The target is a transcriptional regulator from Pseudomonadota, possibly a single domain of it.

Target sequence: MKQTAIKLNEMKLVGITCRTNNNLEMDPSTAQIGATLQAYFGENLPATLVNRKNPGTTYCVYTDYESDVTGDYTYFVGEEITSLDTIPNGLVALTIPAQHYTKFTTKAGSMPMICISAWQKIWAMSPREVGGERNYVADFEIYDNRALDPQNTILDIYIGLKK

Starting minibinder: KFTEEEIKDIKNKQKKAFEDLIKDLAKEEGMTPDELYEKLEKGEDLDKETQLILEWFFVFFFYYINSRLF

Predicted complex (target, then binder):
Amino acid sequence: MKQTAIKLNEMKLVGITCRTNNNLEMDPSTAQIGATLQAYFGENLPATLVNRKNPGTTYCVYTDYESDVTGDYTYFVGEEITSLDTIPNGLVALTIPAQHYTKFTTKAGSMPMICISAWQKIWAMSPREVGGERNYVADFEIYDNRALDPQNTILDIYIGLKK
Amino acid sequence: KFTEEEIKDIKNKQKKAFEDLIKDLAKEEGMTPDELYEKLEKGEDLDKETQLILEWFFVFFFYYINSRLF
């Protein structure tokens, strides 16, 4: 994966969430992320969004960590918006503070494994390999027009860093 | 937004990707693609990893991509 150091300004997002952990996600009977994504897309919640900064570009965010990847976390799916003035019924706001990241860009690959394997590689990295110490404030993957071919998908994954 | 030709191309790639995924998972499960399809239709138990892969695929290939087209 290509790595790029980047600083992003504060981001305002609107979407839906669930509270989960990796143990729950390893069993289909307890997994929450799939159900959350199915609710978001299957109920056509993106069509209710207003003030969309990049319509259709979807953020999948891991945030509000209890500790690190071994504890509970909040999973969010939604889009970046320009203003929090109007939030559709049933959706919630997420504000990610300005912070430093390492941006990982995958090679083209097949979903879902290109996403799963990319995260697994990142989880195995030392702070030096990541490009800094992880802050566990917000980490996310982005789905844009490069994710429309399931056998030729490129993803950007952002890992939040301590200053 | 997408043209009609772009939508057709995206849907064809969706279909091909799903067919290829089923072939790979069926091979790993030691069955034919038709046998795997039949298990899915009947709601029969699959290996947990295979079931998670298929659930993620349906979200990203059928729900996400279709939401981008409509």

Every structure and outcome here is a computed prediction, and none comes from an assay.

Step 1. The binder's Asp20 hydrogen-bonds to the target's Gln151, and its Tyr64 lies against Phe41, Tyr143 and Ala147, bonding to the backbone of Tyr143 and Asp144. What do the mutations D20N and Y64P do?

Result: The modelled interaction gets weaker, with no reliable binding position, so the starting design remains the incumbent, the best so far. Proline removes an aromatic ring and probably disrupts the binder's third helix, though Asn20 may contribute.

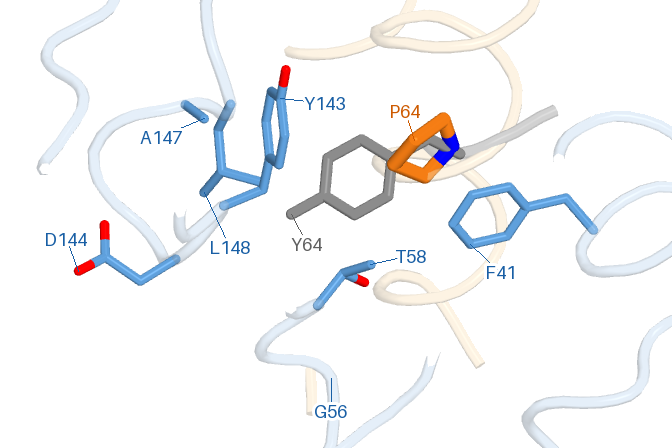
Y64P near the target's Phe41, Tyr143 and Ala147, with the old side chain gray, the new one orange and target residues blue. Dashes in these pictures mark polar contacts in a single prediction; the discussion ignores those that don't recur across predictions.

Step 2. The binder's Phe61 rests on the target's Met111 and Pro150, while Tyr64 sits by Phe41 and Tyr143. How does F61A with Y64W fare?

Result: The modelled interaction gets much stronger, and this becomes the incumbent. Ala61 keeps only Pro150. Trp64 adds contacts with the target's Thr58, Asp144 and Leu148, and now hydrogen-bonds to Thr58 and the Gly56 backbone. The larger ring may fill this site better, but the two mutations share the credit.

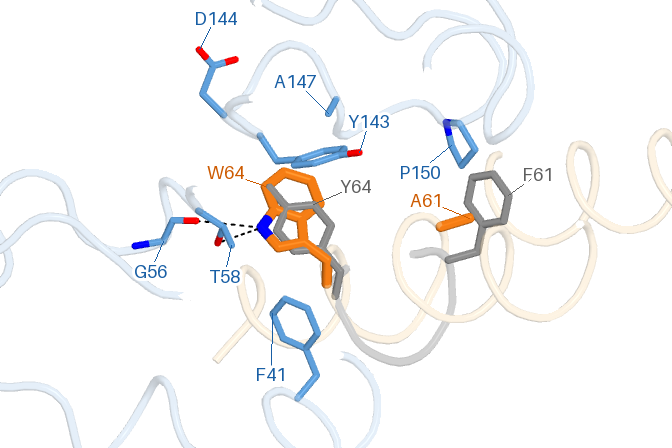
Y64W and F61A among the target's Phe41, Thr58, Tyr143 and Pro150.

Step 3. Binder Lys48 forms a salt bridge with target Asp27, Leu52 touches Met26 and Pro28, and Phe60 meets Leu37, Cys60, Met111 and Tyr143. What follows from K48Q, L52F and F60E?

Result: The modelled interaction gets much weaker, and no dependable pose emerges. Burying glutamate's charge among hydrophobic residues is a likely cause, perhaps compounded by losing the salt bridge.

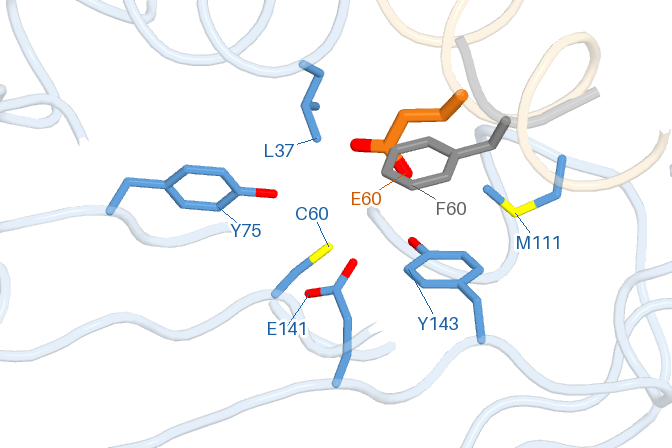
F60E, laid onto the incumbent's pose, by the target's Leu37, Cys60, Met111 and Tyr143.

Step 4. Binder Gln14 grazes target Pro150, while Arg68 lies on Gly56 and Leu148 and hydrogen-bonds to Asn145. What happens with Q14L and R68A?

Result: A much weaker modelled interaction follows. Leu14 still only grazes Pro150, Ala68 makes no lasting contact, and Trp64 loses its bond to the target's Gly56. Alanine may be too short to support this end of the interface.

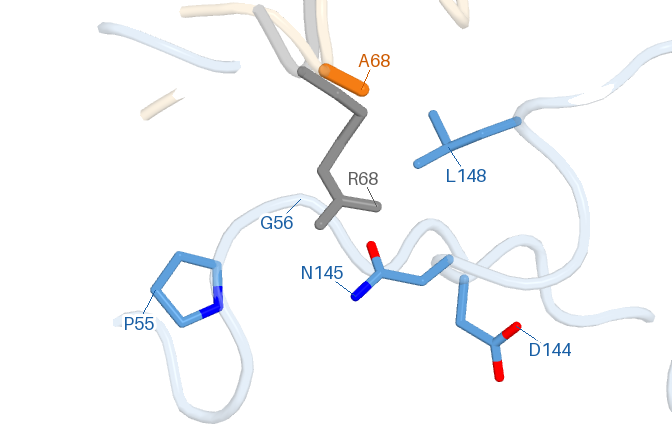
R68A beside the target's Gly56, Asn145 and Leu148.

Step 5. Binder Leu52 touches target Met26 and Pro28, and Glu55 brushes Gln38. How do L52I and E55S compare with the incumbent?

Result: The modelled interaction gets weaker. Both keep their partners, although binder Lys48 packs less against target Asp27. The contacts explain little; isoleucine and serine may suit a helix less well than the residues they replace.

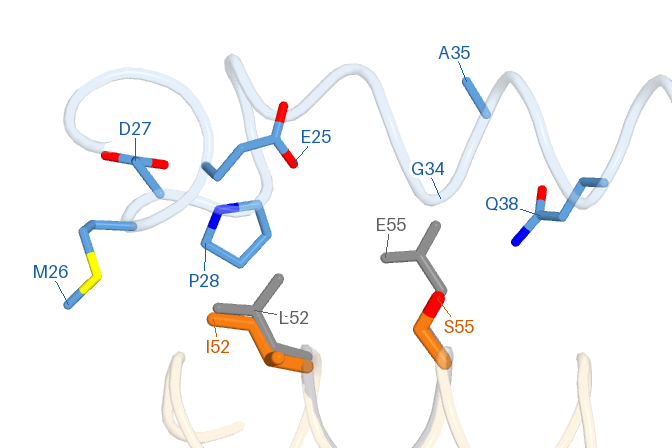
L52I and E55S near the target's Met26, Pro28 and Gln38.

Step 6. Binder Lys13 makes a salt bridge with target Asp149, and Arg68 bonds to Asn145. What do K13Y and R68Q bring?

Result: The pose shifts and the modelled interaction gets much weaker. Tyr13 touches Asp149 but cannot pair with its charge. Gln68 bonds to the target's Gly56 backbone instead of Asn145, while Trp64 loses its own bond to Gly56. Either mutation could be responsible.

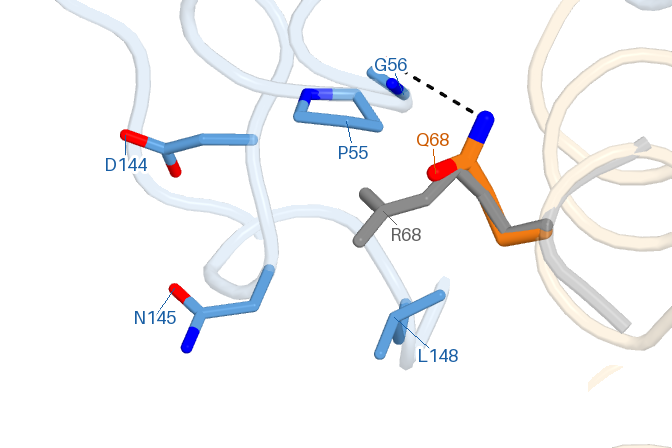
R68Q beside the target's Gly56, Asn145 and Leu148.

Step 7. Binder Ile53 rests on target Pro112, and Phe60 occupies the patch around Leu37 and Met111. What is the effect of I53L and F60W?

Result: The modelled interaction is about the same, and the incumbent stays. Leu53 keeps Pro112. Trp60 additionally reaches the target's Phe41 and Thr58, but Trp64 packs less on Thr58, so the two rings may simply trade space.

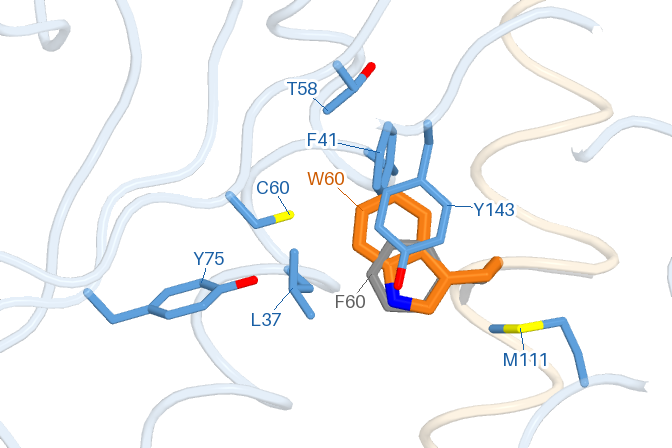
F60W among the target's Leu37, Phe41, Thr58, Met111 and Tyr143.

Step 8. Binder Met31 has no stable target contact, Trp64 bonds to target Thr58 and Gly56, and Arg68 to Asn145. Where do M31I, W64F and R68L lead?

Result: Little changes in the modelled interaction, so the incumbent holds. Ile31 stays clear of the target, Phe64 lies against Phe41, Thr58, Tyr143 and Asp144, and Leu68 touches Gly56. All three hydrogen bonds are gone, suggesting that packing matters more here.

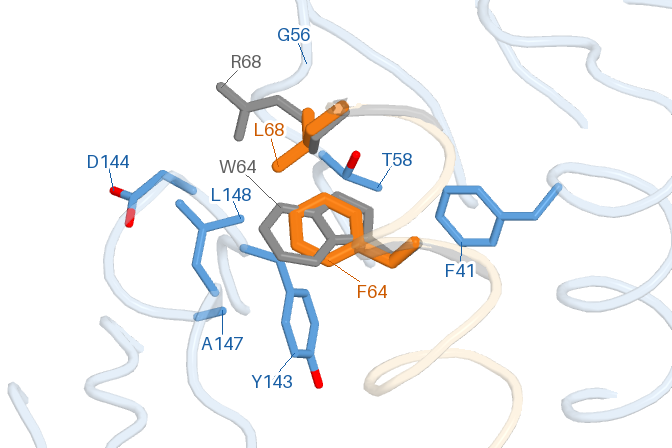
W64F and R68L by the target's Phe41, Gly56, Thr58 and Tyr143.

Step 9. Binder Gln14 skims target Pro150, Trp64 sits between Phe41 and Leu148, and Arg68 reaches Gly56 and Asn145. What about Q14Y, W64Y and R68L?

Result: This time the modelled interaction gets much weaker. Tyr14 bonds to the target's Ala147 backbone, but Tyr64 retains only Phe41, Leu68 just brushes Leu148, and Asp20 loses its bond to Gln151. Since step 8 tolerates Leu68, the tyrosines are the likelier cause, through bulk at 14 or a poorly accommodated hydroxyl at 64.

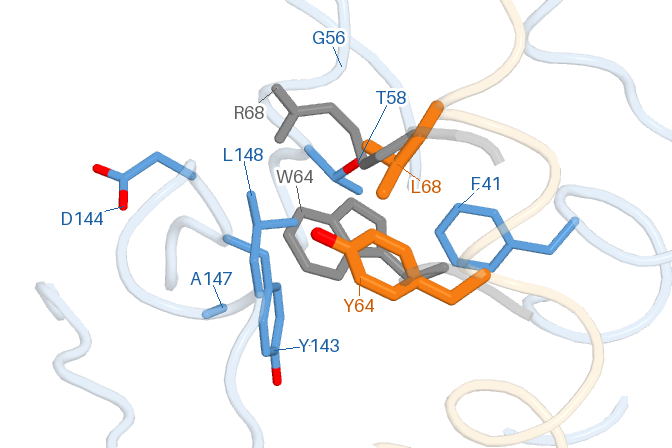
W64Y and R68L by the target's Phe41, Thr58, Tyr143 and Leu148.

Step 10. Binder Ala17 sits against target Pro150 and Gln151, and Val59 against Leu37 and Phe41. How do A17I and V59A turn out?

Result: The modelled interaction becomes much weaker. Ile17 keeps both partners and Ala59 only Leu37. The binder's Asp20 loses its bond to Gln151, and its Lys48 the salt bridge to Asp27. Isoleucine's bulk may push the binder out of position.

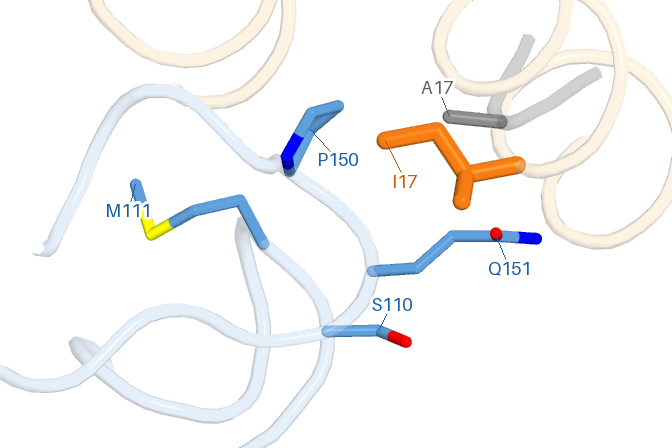
A17I next to the target's Pro150 and Gln151.

Step 11. Binder Trp56 touches target Pro112, Val59 meets Leu37 and Phe41, and Tyr63 lies on Gln38 and Phe41. What comes of W56L, V59A and Y63G?

Result: The modelled interaction gets stronger, making this the incumbent. Leu56 reaches the target's Ile116 as well as Pro112, and Ile53 gains Met113. Ala59 keeps Leu37, and Gly63 hardly meets Phe41. Smaller side chains may let the helix settle better, though no mutation is isolated. Ala59's presence here points to Ile17 as the problem in step 10.

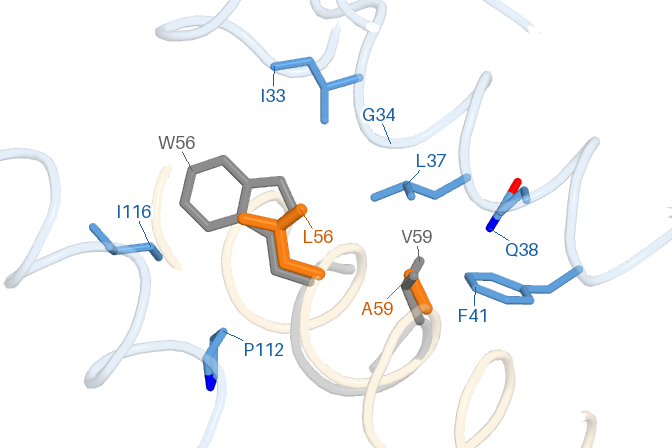
W56L and V59A near the target's Leu37, Phe41, Pro112 and Ile116.

Step 12. Binder Lys16 grazes target Gln151, and Arg68 still contacts Gly56, Leu148 and Asn145. What do K16R and R68L do?

Result: The modelled interaction holds roughly steady, and neither is kept. Arg16 remains peripheral and Leu68 touches only Gly56. As in step 8, the Asn145 bond appears dispensable with leucine here.

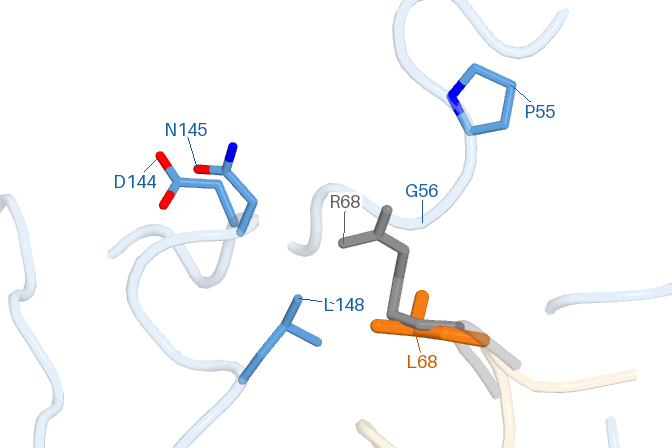
R68L beside the target's Gly56, Asn145 and Leu148.

Step 13. Binder Asn12 and Met31 lack lasting target contacts, and Lys16 skims target Gln151. How do N12K, K16R and M31I fare?

Result: The modelled interaction is essentially unchanged, as is the incumbent. The new side chains gain no contacts, which probably explains why.

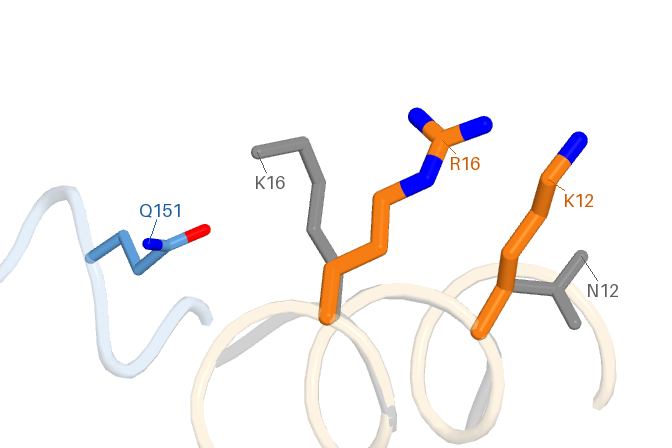
K16R and N12K, with the target's Gln151.

Step 14. Binder Lys13 touches target Asp149, Phe60 lies among Leu37, Met111 and Tyr143, and Trp64 spans Phe41 to Leu148. What follows from K13N, F60A and W64L?

Result: The modelled interaction gets much weaker, leaving no trustworthy pose. Removing both rings probably empties the center of the interface, although Asn13 may add to the loss.

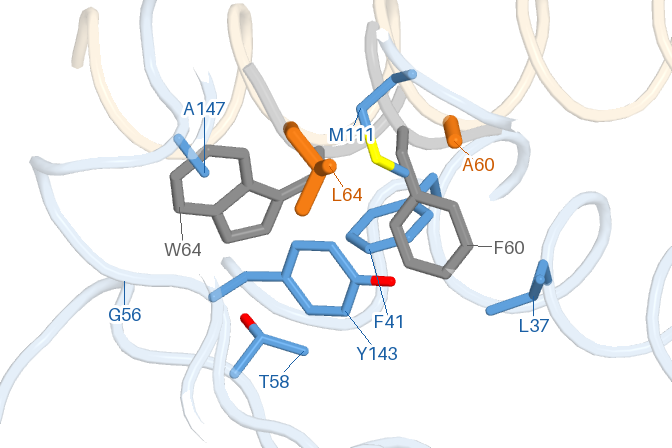
W64L and F60A, laid onto the incumbent's pose, by the target's Leu37, Phe41, Met111 and Tyr143.

Step 15. Binder Phe2 rests on target Leu148, Ile10 brushes it, and Phe57 lies on Pro112. What happens with F2V, I10L and F57I?

Result: A much weaker modelled interaction results, without a reliable pose. Valine and isoleucine offer less surface than phenylalanine and might also disturb the binder's own packing. The individual effects cannot be separated.

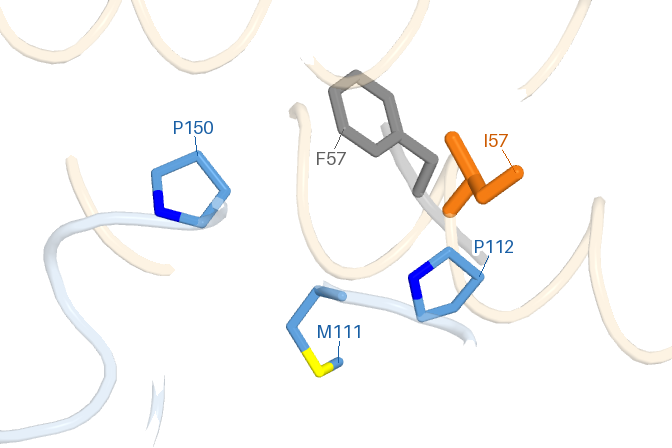
F57I near the target's Met111, Pro112 and Pro150.

Step 16. Binder Lys16 grazes target Gln151, and Asp20 hydrogen-bonds to it. What is the effect of K16R and D20S?

Result: The modelled interaction stays about level, so the incumbent remains. Ser20 preserves the bond and Arg16 stays marginal, while Ile53 loses the target's Met113. Position 20 apparently needs no charge.

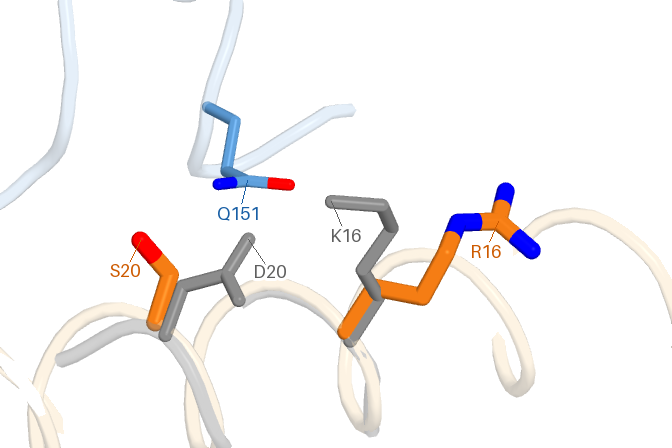
D20S and K16R beside the target's Gln151.

Step 17. Binder Ile22 and Glu28, in the first helix, make no consistent target contact. Where do I22V and E28I lead?

Result: The modelled interaction shows no real change, and neither mutation is adopted. Both positions stay off the interface, presumably leaving it undisturbed.

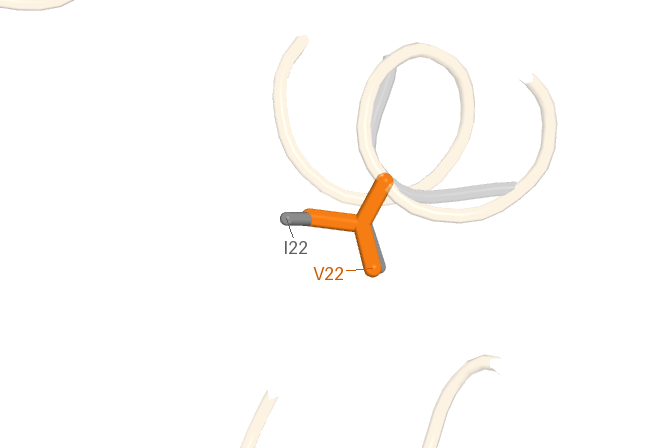
I22V, with no target residue close enough to draw.

The best design is the one from step 11. It carries W56L, V59A, F61A, Y63G and Y64W, and its modelled interaction is much stronger than that of the start, with a confidently predicted interface.

Final sequence: KFTEEEIKDIKNKQKKAFEDLIKDLAKEEGMTPDELYEKLEKGEDLDKETQLILELFFAFAFGWINSRLF

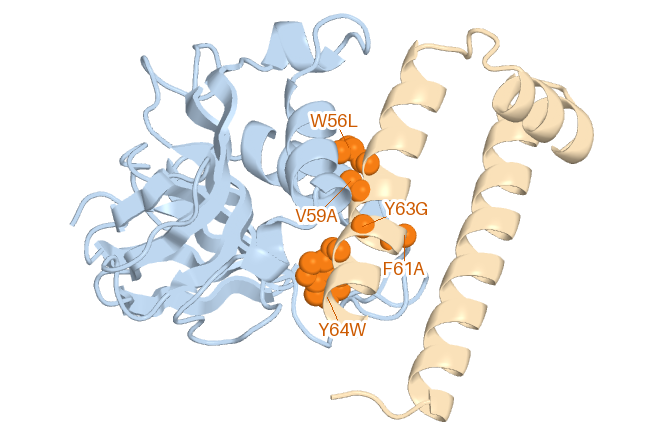
The final complex, with the target pale blue, the binder pale orange and side chains that differ from the start as orange spheres.

The predictions favor two aromatic anchors on the binder's third helix: phenylalanine or tryptophan at 60, against the target's Leu37, Cys60, Met111 and Tyr143, and tryptophan or phenylalanine at 64, against its Phe41, Thr58 and Tyr143. Around them, the favored combination is leucine at 56, facing target Pro112 and Ile116, with small residues at 59, 61 and 63. Binder position 68 accepts arginine or leucine, and position 20 aspartate or serine for bonding to target Gln151.

On evidence from combined mutations, the predictions also favor keeping the binder's Phe2, Lys13, Lys48, Leu52 and Phe57, and a small residue at 17. They disfavor a charged or tiny side chain at 60; proline, leucine or tyrosine at 64; and alanine or glutamine at 68.